Biochemist: The target is a bacterial polymer-forming cytoskeletal protein: MSMSPEEKKPVTETSLTKALSRLGQNLIIDGTISGSDDLELAGNFSGKIDLPLHDLSIQKTARVKAEIKAKNVFIHGELDGKLQAERVVIGETGRFSGELIASKVSIQNGARFKGQIKISKDYQP

The starting design is a 77-residue minibinder: GRVVRIPGLTASFDPARDTLNLEIPPNAFSEHRELDPIVLAPDGLYVVRAYDANDRLVLEFRFDADGRLLDIREYDN

Structure prediction before any mutation:
């Protein structure tokens, strides 16, 4: 018997609704990432990330220097650069430096932030 | 709300670019904080409000018309 069958549905009509890519902590990447997956990034990355309709999670081990556009961004590692998102959460281990434009910005206890924030007004779609 | 000091935290607002300049050292907040968009209050000040995980107002950063931080007010929960 597998774990919770209702939570692990077959790949038929009830398969997962969103795909997830994972880049491990031993990768060093310089370039551009774009596409339609949610992304977990644990390694070193420099460049641009363009996932405007999908989520980005910067894991605790990650060191990222990039221009980023994503829907929801969760920062548990180090991020330096320019970030445009609908929602940003800077977690307990997260460190952000640079420019941030978002509709919502959540800063958890332990997070470090240094830079500029522009928070969009809710009445502008 | 009570005026407070938060050691190591700095803040200012740039009205021309509609941007908040902010430095938050670790453990500056005791709990989670969610920031709302800056607003121009009826008294002509710029205000950034911060809420806890239960959507209760906890902090209010108030800036003058030039964007200089006037005070930080803390609200009890």
């Amino acid at each position: 018997m597998s774990m919770s069958p209702e939570e692990k549905k077959p790949v038929t009509e009830t398969s997962l609704t969103k795909a997830l890519s994972r880049l491990g902590q031993n990768l060093i990447i310089d370039g551009t990432i774009s596409g339609s997956d949610d992304l977990e990034l644990a390694g070193n990355f420099s460049g641009k990330i363009d996932l405007p309709l999908h989520d980005l999670s910067i894991q605790k081990t990650a060191r990222v220097k990039a221009e980023i556009k994503a829907k929801n961004v969760f920062i548990h590692g180090e991020l330096d650069g320019k970030l445009q998102a609908e929602r940003v959460v800077i977690g307990e281990t997260g460190r952000f430096s640079g420019e941030l434009i978002a509709s919502k910005v959540s800063i958890q206890n332990g997070a470090r932030f240094k830079g500029q924030i522009k928070i969009s007004k809710d009445y502008q779609p | 709300g009570r005026v407070v000091r938060i050691p190591g935290l700095t803040a200012s607002f740039d009205p021309a670019r509609d941007t908040l300049n902010l430095e938050i050292p670790p453990n500056a907040f005791s709990e989670h904080r969610e920031l709302d968009p800056i607003v121009l209050a009826p008294d002509g000040l710029y205000v950034v409000r911060a809420y806890d995980a239960n959507d209760r107002l906890v902090l209010e950063f108030r800036f003058d018309a030039d964007g200089r931080l006037l005070d930080i007010r803390e609200y009890d929960n």

How does it sit?

Structural biologist: Every structure and outcome here is computed, not measured. Two binder strands pair with the target's backbone. Binder L20, L22 and I24 hydrogen-bond to target I117, G115 and F113, while binder R33 and L35 pair with target I107 and V105. The loop between them follows the target's turn at Q108 to A111. Residues numbered above 77 always belong to the target, and the lower numbers we discuss are the binder's.

Biochemist: The first step is P26A with N27D. Would it be worth keeping?

Structural biologist: P26 rests against target R112, and N27 grazes N109 and G110. Predicted binding declines, so no. A26 only skims G110 to R112, while D27 stays peripheral. The proline's packing and stiffness may be missed.

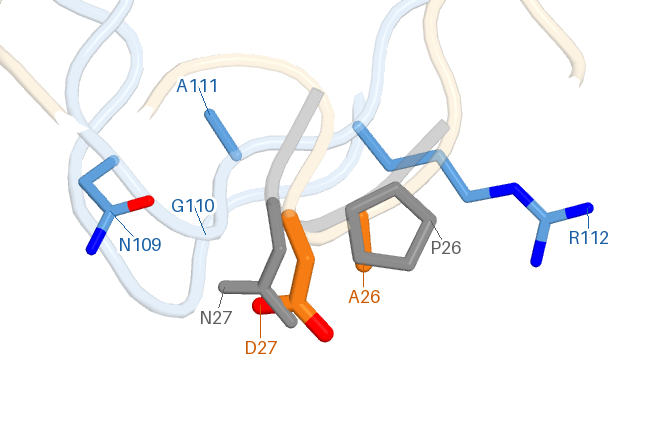
P26A and N27D beside target N109 to R112, with old side chains gray, new ones orange and target residues blue. Only one of the repeated predictions is pictured each time, with dashes for its possible hydrogen bonds; only those that persist from model to model count as bonds in the text.

Biochemist: Relative to the running best, would E23P with E31D be expected to raise or lower binding?

Structural biologist: E23 lies against target K114, and E31 brushes I107 and N109. The pair is predicted to lower binding sharply, and no reliable pose emerges. Proline lacks a backbone NH and plausibly disrupts the pairing strand.

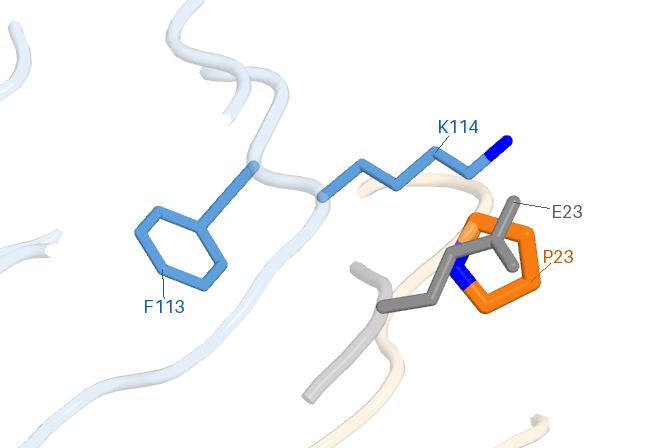
E23P beside target F113 and K114.

Biochemist: Does E23Y with R33M impair predicted binding, given that E23 meets K114 and R33 pairs with I107?

Structural biologist: Yes, modelled binding is impaired. Y23 still meets K114, and M33 adds packing against I107, but binder I24 loses its packing on F113, as does F29 on I107. Removing an acid near target K114 and R112 may also cost something.

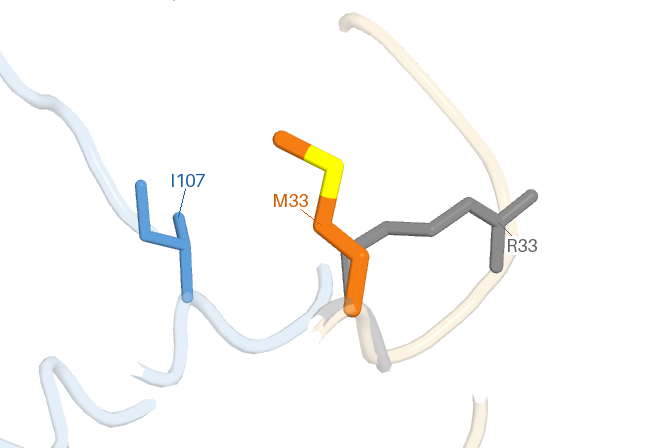
R33M beside target I107.

Biochemist: How does computed binding shift, if at all, with E23L and I24F?

Structural biologist: E23 contacts K114, while I24 nestles against I107 and F113 and pairs with the latter's backbone. Predicted binding shifts far downward, with no dependable pose. The ring may be too bulky, though the acid is lost too.

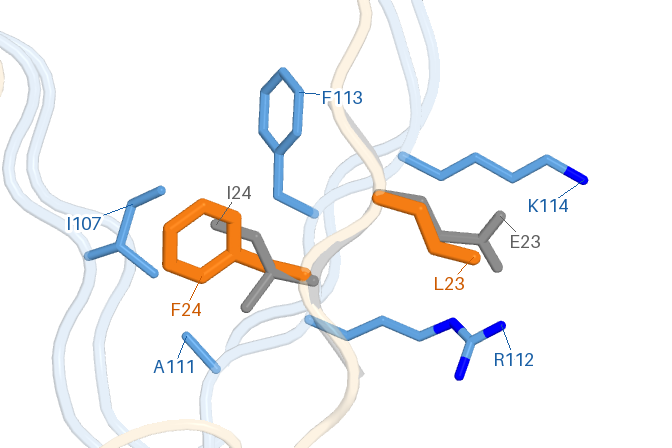
I24F and E23L beside target I107 and A111 to K114.

Biochemist: Would N27S with P37D be worth keeping?

Structural biologist: N27 lightly touches the turn, and P37 sits against target I119. Predicted binding barely changes, so the starting design stays. Neither new residue holds a steady contact, which suggests the packing at 37 is dispensable.

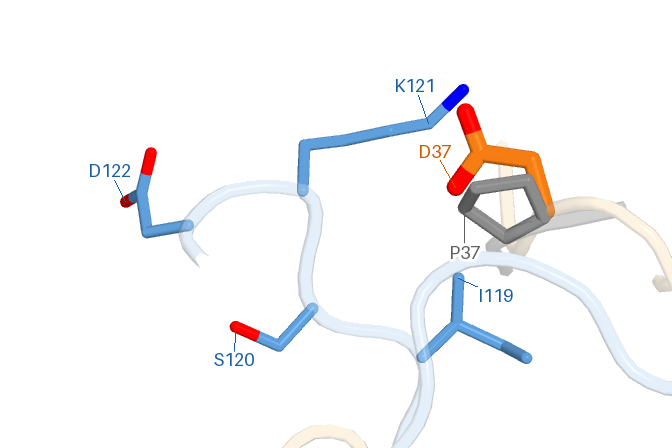
P37D beside target I119 to D122.

Biochemist: E23I with L35W changes the neighbor of K114 and the backbone partner of V105. Is binding expected to rise or fall?

Structural biologist: It is expected to fall. I23 still meets K114. W35 leans on I107 but loses the pairing with V105, and F29 leaves I107. The large ring may pull its strand out of place, and position 23 again loses its charge.

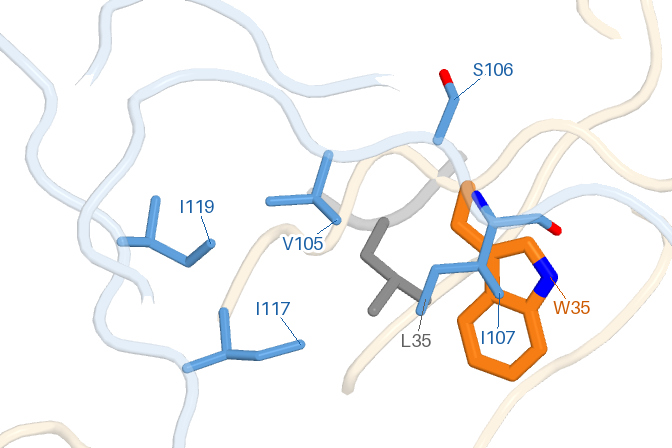
L35W beside target V105, S106, I107, I117 and I119.

Biochemist: Does E23M with P26I, at the contacts with K114 and R112, impair modelled binding?

Structural biologist: Yes, predicted binding is impaired. The pose is too uncertain to explain why, though earlier steps removing this acid or this proline also fare poorly.

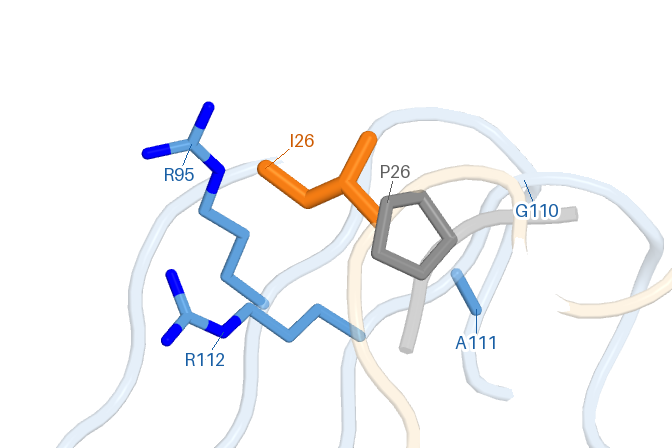
P26I beside target R95 and G110 to R112.

Biochemist: How does predicted binding shift with E31D and H32D?

Structural biologist: E31 brushes I107 and N109, and H32 lies against S106 and Q108. Computed binding shifts upward, making this the running best. D31 stays peripheral, D32 keeps the Q108 contact, and binder R17 gains a hydrogen bond to Q116. A short polar side chain may suit the turn, but neither mutation is isolated.

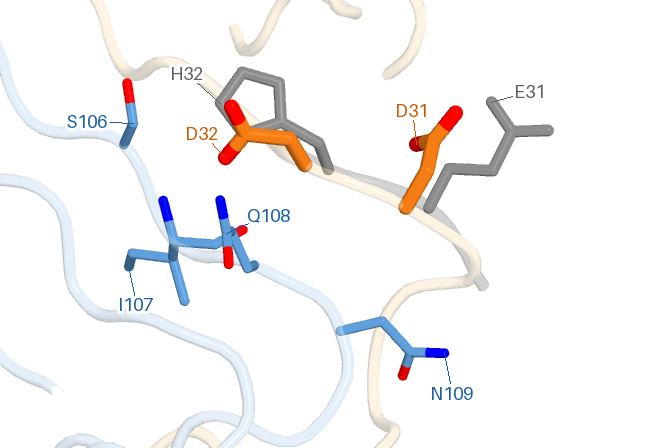
H32D and E31D beside target S106 to N109.

Biochemist: Would D31L with D32E be worth adopting, replacing those aspartates near N109 and Q108?

Structural biologist: No, predicted binding declines steeply, and the binder has no trustworthy placement. Glutamate keeps the charge, so length may matter at 32, or leucine may be unwelcome beside the polar turn.

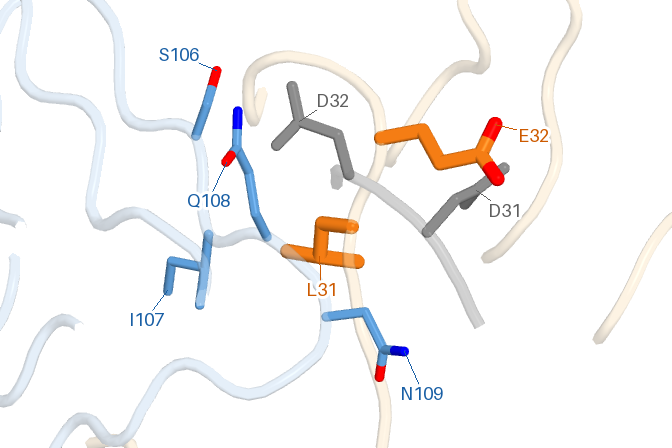
D32E and D31L beside target S106 to N109.

Biochemist: R33 pairs with target I107. Would R33Y alone be expected to raise or lower binding?

Structural biologist: It is predicted to raise it, and the mutation is carried forward. Y33 keeps the same backbone pairing, so the contacts don't explain the gain.

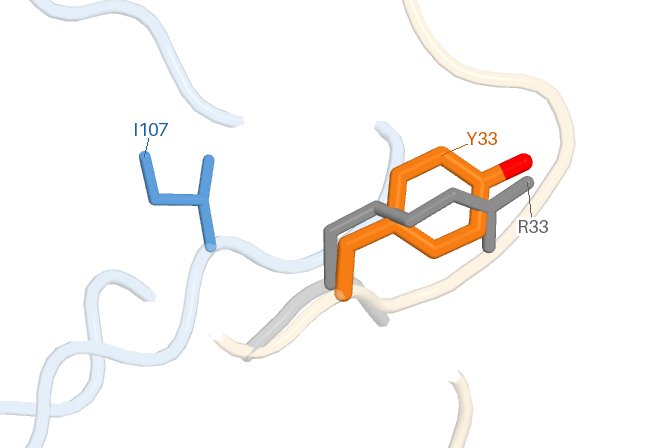
R33Y beside target I107.

Biochemist: Does R17Y with D32V impair predicted binding?

Structural biologist: In the running best, R17 grazes K118, while D32 contacts Q108 and hydrogen-bonds to the backbone of N109. Modelled binding is badly impaired. Y17 remains marginal, V32 pairs with I107's backbone instead, and F29 leaves I107. Valine's side chain cannot accept the bond from N109, which probably contributes.

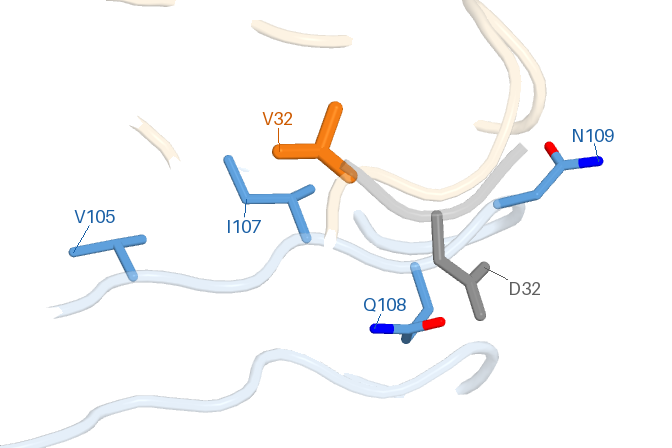
D32V beside target V105 and I107 to N109.

Biochemist: How does modelled binding shift with L35S alone, where leucine pairs with V105?

Structural biologist: Far downward in the prediction, leaving no credible pose. Serine could make the same backbone bond, so the side chain seems to matter, perhaps by covering nearby hydrophobic residues or supporting the binder's fold.

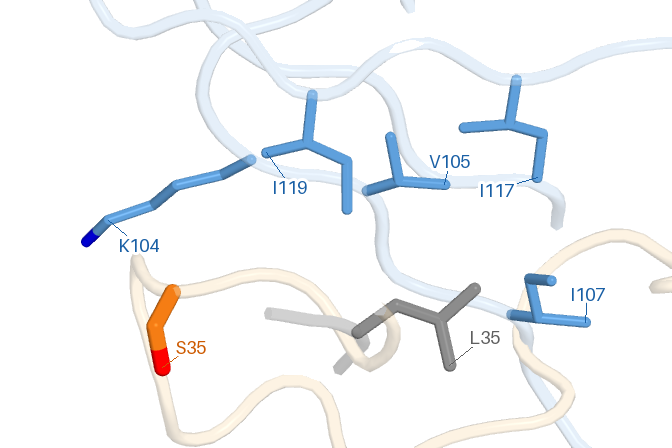
L35S, laid onto the earlier design's pose, beside target K104, V105, I107, I117 and I119.

Biochemist: Would D18N with E23D be worth keeping?

Structural biologist: D18 skims K118, and E23 lies along K114. Predicted binding improves, so both join the running best. N18 remains marginal, but D23 keeps K114 and adds a salt bridge to R112. I24's backbone also bonds to R112, though its packing on I107 goes. The shorter acid may hold that arginine in a useful position, although D18N could contribute.

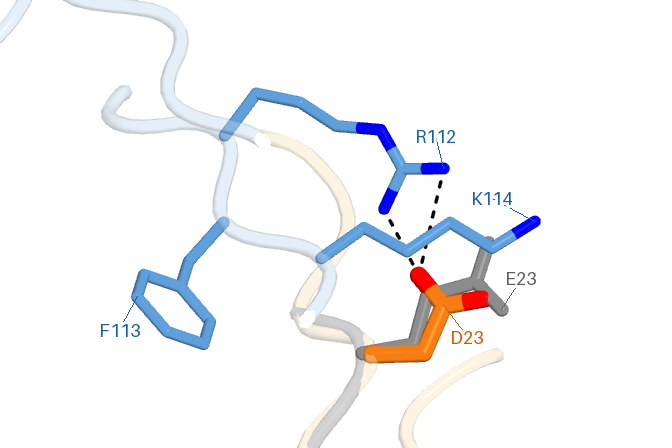
E23D beside target R112, F113 and K114.

Biochemist: Would N18D, T19I, D31G and Y33R together be expected to raise or lower binding?

Structural biologist: N18 grazes K118 and T19 rests on it, D31 brushes I107 to N109, and Y33 pairs with I107. The set is predicted to raise binding, and all four carry forward. I19 now packs against Q116, R33 keeps the pairing, D18 and G31 touch only lightly, and F29 leaves I107. Isoleucine may suit the strand and glycine the loop, but the credit can't be divided, and this doesn't show that arginine beats tyrosine.

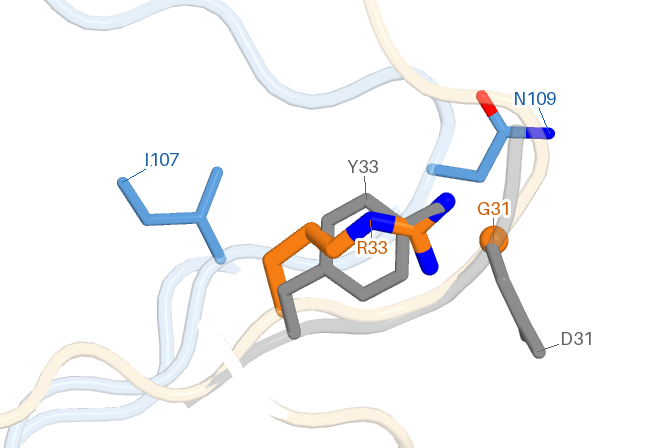
Y33R and D31G beside target I107 and N109.

Biochemist: Does combining I19T, D23E, D32H and R33Y impair computed binding?

Structural biologist: I19 meets Q116, D23 bridges to R112, D32 bonds to N109, and R33 pairs with I107. Yes, predicted binding is severely impaired. T19 returns to K118 and Y33 keeps the pairing, but the bonds from 23 and 24 to R112 and from 32 to N109 vanish. I24 and F29 regain I107, apparently too little to replace those polar links.

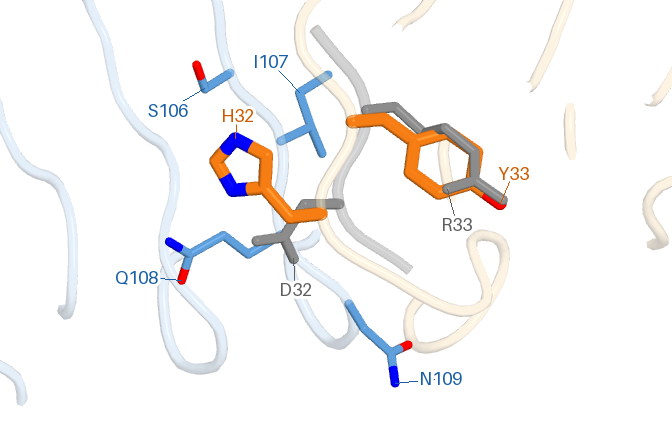
D32H and R33Y beside target S106 to N109.

Biochemist: How does predicted binding shift with D32Y and R33L, where the old residues hold Q108, N109 and I107?

Structural biologist: Computed binding shifts far downward. Y32 moves against S106, and L33 loses the I107 pairing and merely brushes V105. The strand seems to slip, perhaps because tyrosine cannot grip the turn as aspartate does.

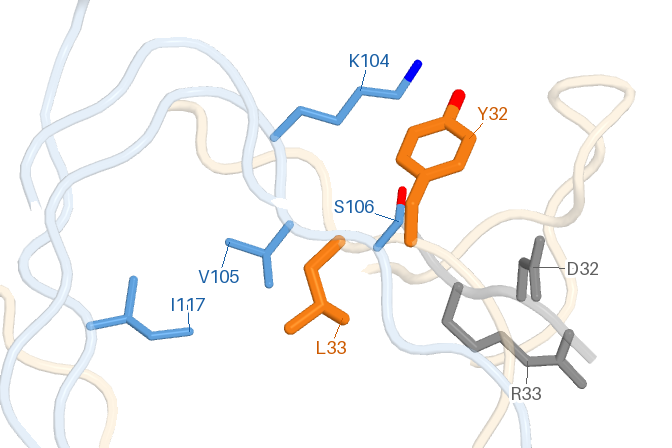
D32Y and R33L, with the old binder laid onto the new pose, beside target K104 to S106 and I117.

Biochemist: Would P26A, N27M and S30V be worth adopting?

Structural biologist: P26 rests on R112, N27 now hydrogen-bonds to the backbone of G110, and S30 grazes N109. No, predicted binding declines greatly. All three replacements make only glancing contacts. Losing both the proline's packing and the asparagine's bond is the likely cause.

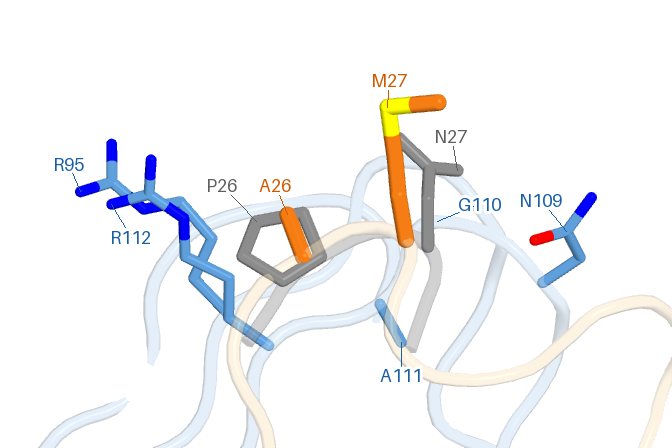
P26A and N27M beside target R95 and N109 to R112.

Biochemist: Would S30G, I38P and V58A be expected to raise or lower binding?

Structural biologist: S30 skims N109, while I38 and V58 have no lasting target contact. The step is predicted to raise binding, and it becomes the running best. The mutated positions gain no contacts, but N27 now packs against N109, and G31's backbone hydrogen-bonds to it. Glycine may let the loop settle around the turn, though the other mutations could act through the fold.

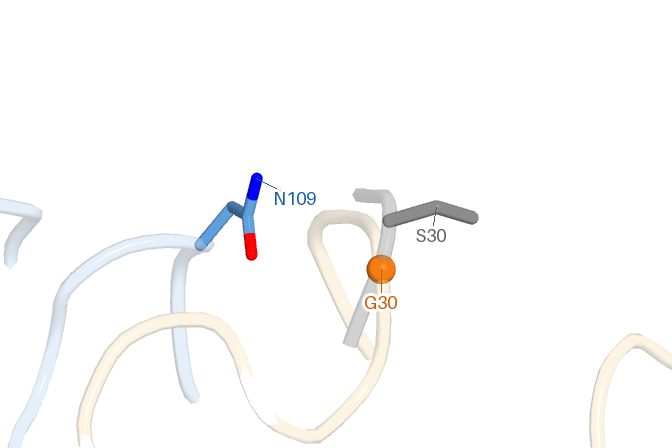
S30G beside target N109.

Biochemist: Which design is best overall?

Structural biologist: That one, carrying T19I, E23D, S30G, E31G, H32D, I38P and V58A. It is predicted to bind far better than the start, with a confidently modelled interface: GRVVRIPGLTASFDPARDILNLDIPPNAFGGDRELDPPVLAPDGLYVVRAYDANDRLALEFRFDADGRLLDIREYDN

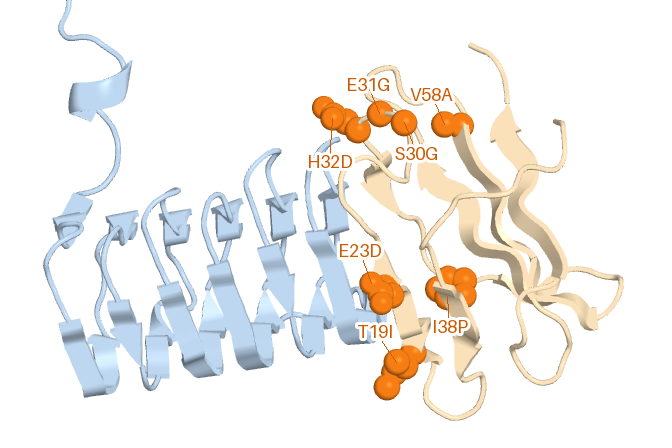
The final complex, with the target pale blue, the binder pale orange and side chains that differ from the start as orange spheres.

Biochemist: So what does this target want from a binder?

Structural biologist: The predictions favor backbone pairing through binder 20, 22, 24, 33 and 35, with aliphatic side chains at 22 and 24 against target F113, and leucine at 35. They favor short acids: D23 for R112 and K114, and D32 for Q108 and the backbone of N109. Between these, they favor P26 against R112, N27 bonding to G110, and glycines at 30 and 31. Isoleucine at 19 suits Q116, and 33 accepts arginine or tyrosine.

They disfavor serine at 35, and designs that lose the acid at 23, replace P26 or D32, or put large rings at 24 or 35. Only R33Y and L35S appear alone, so the other preferences are inferred from combinations.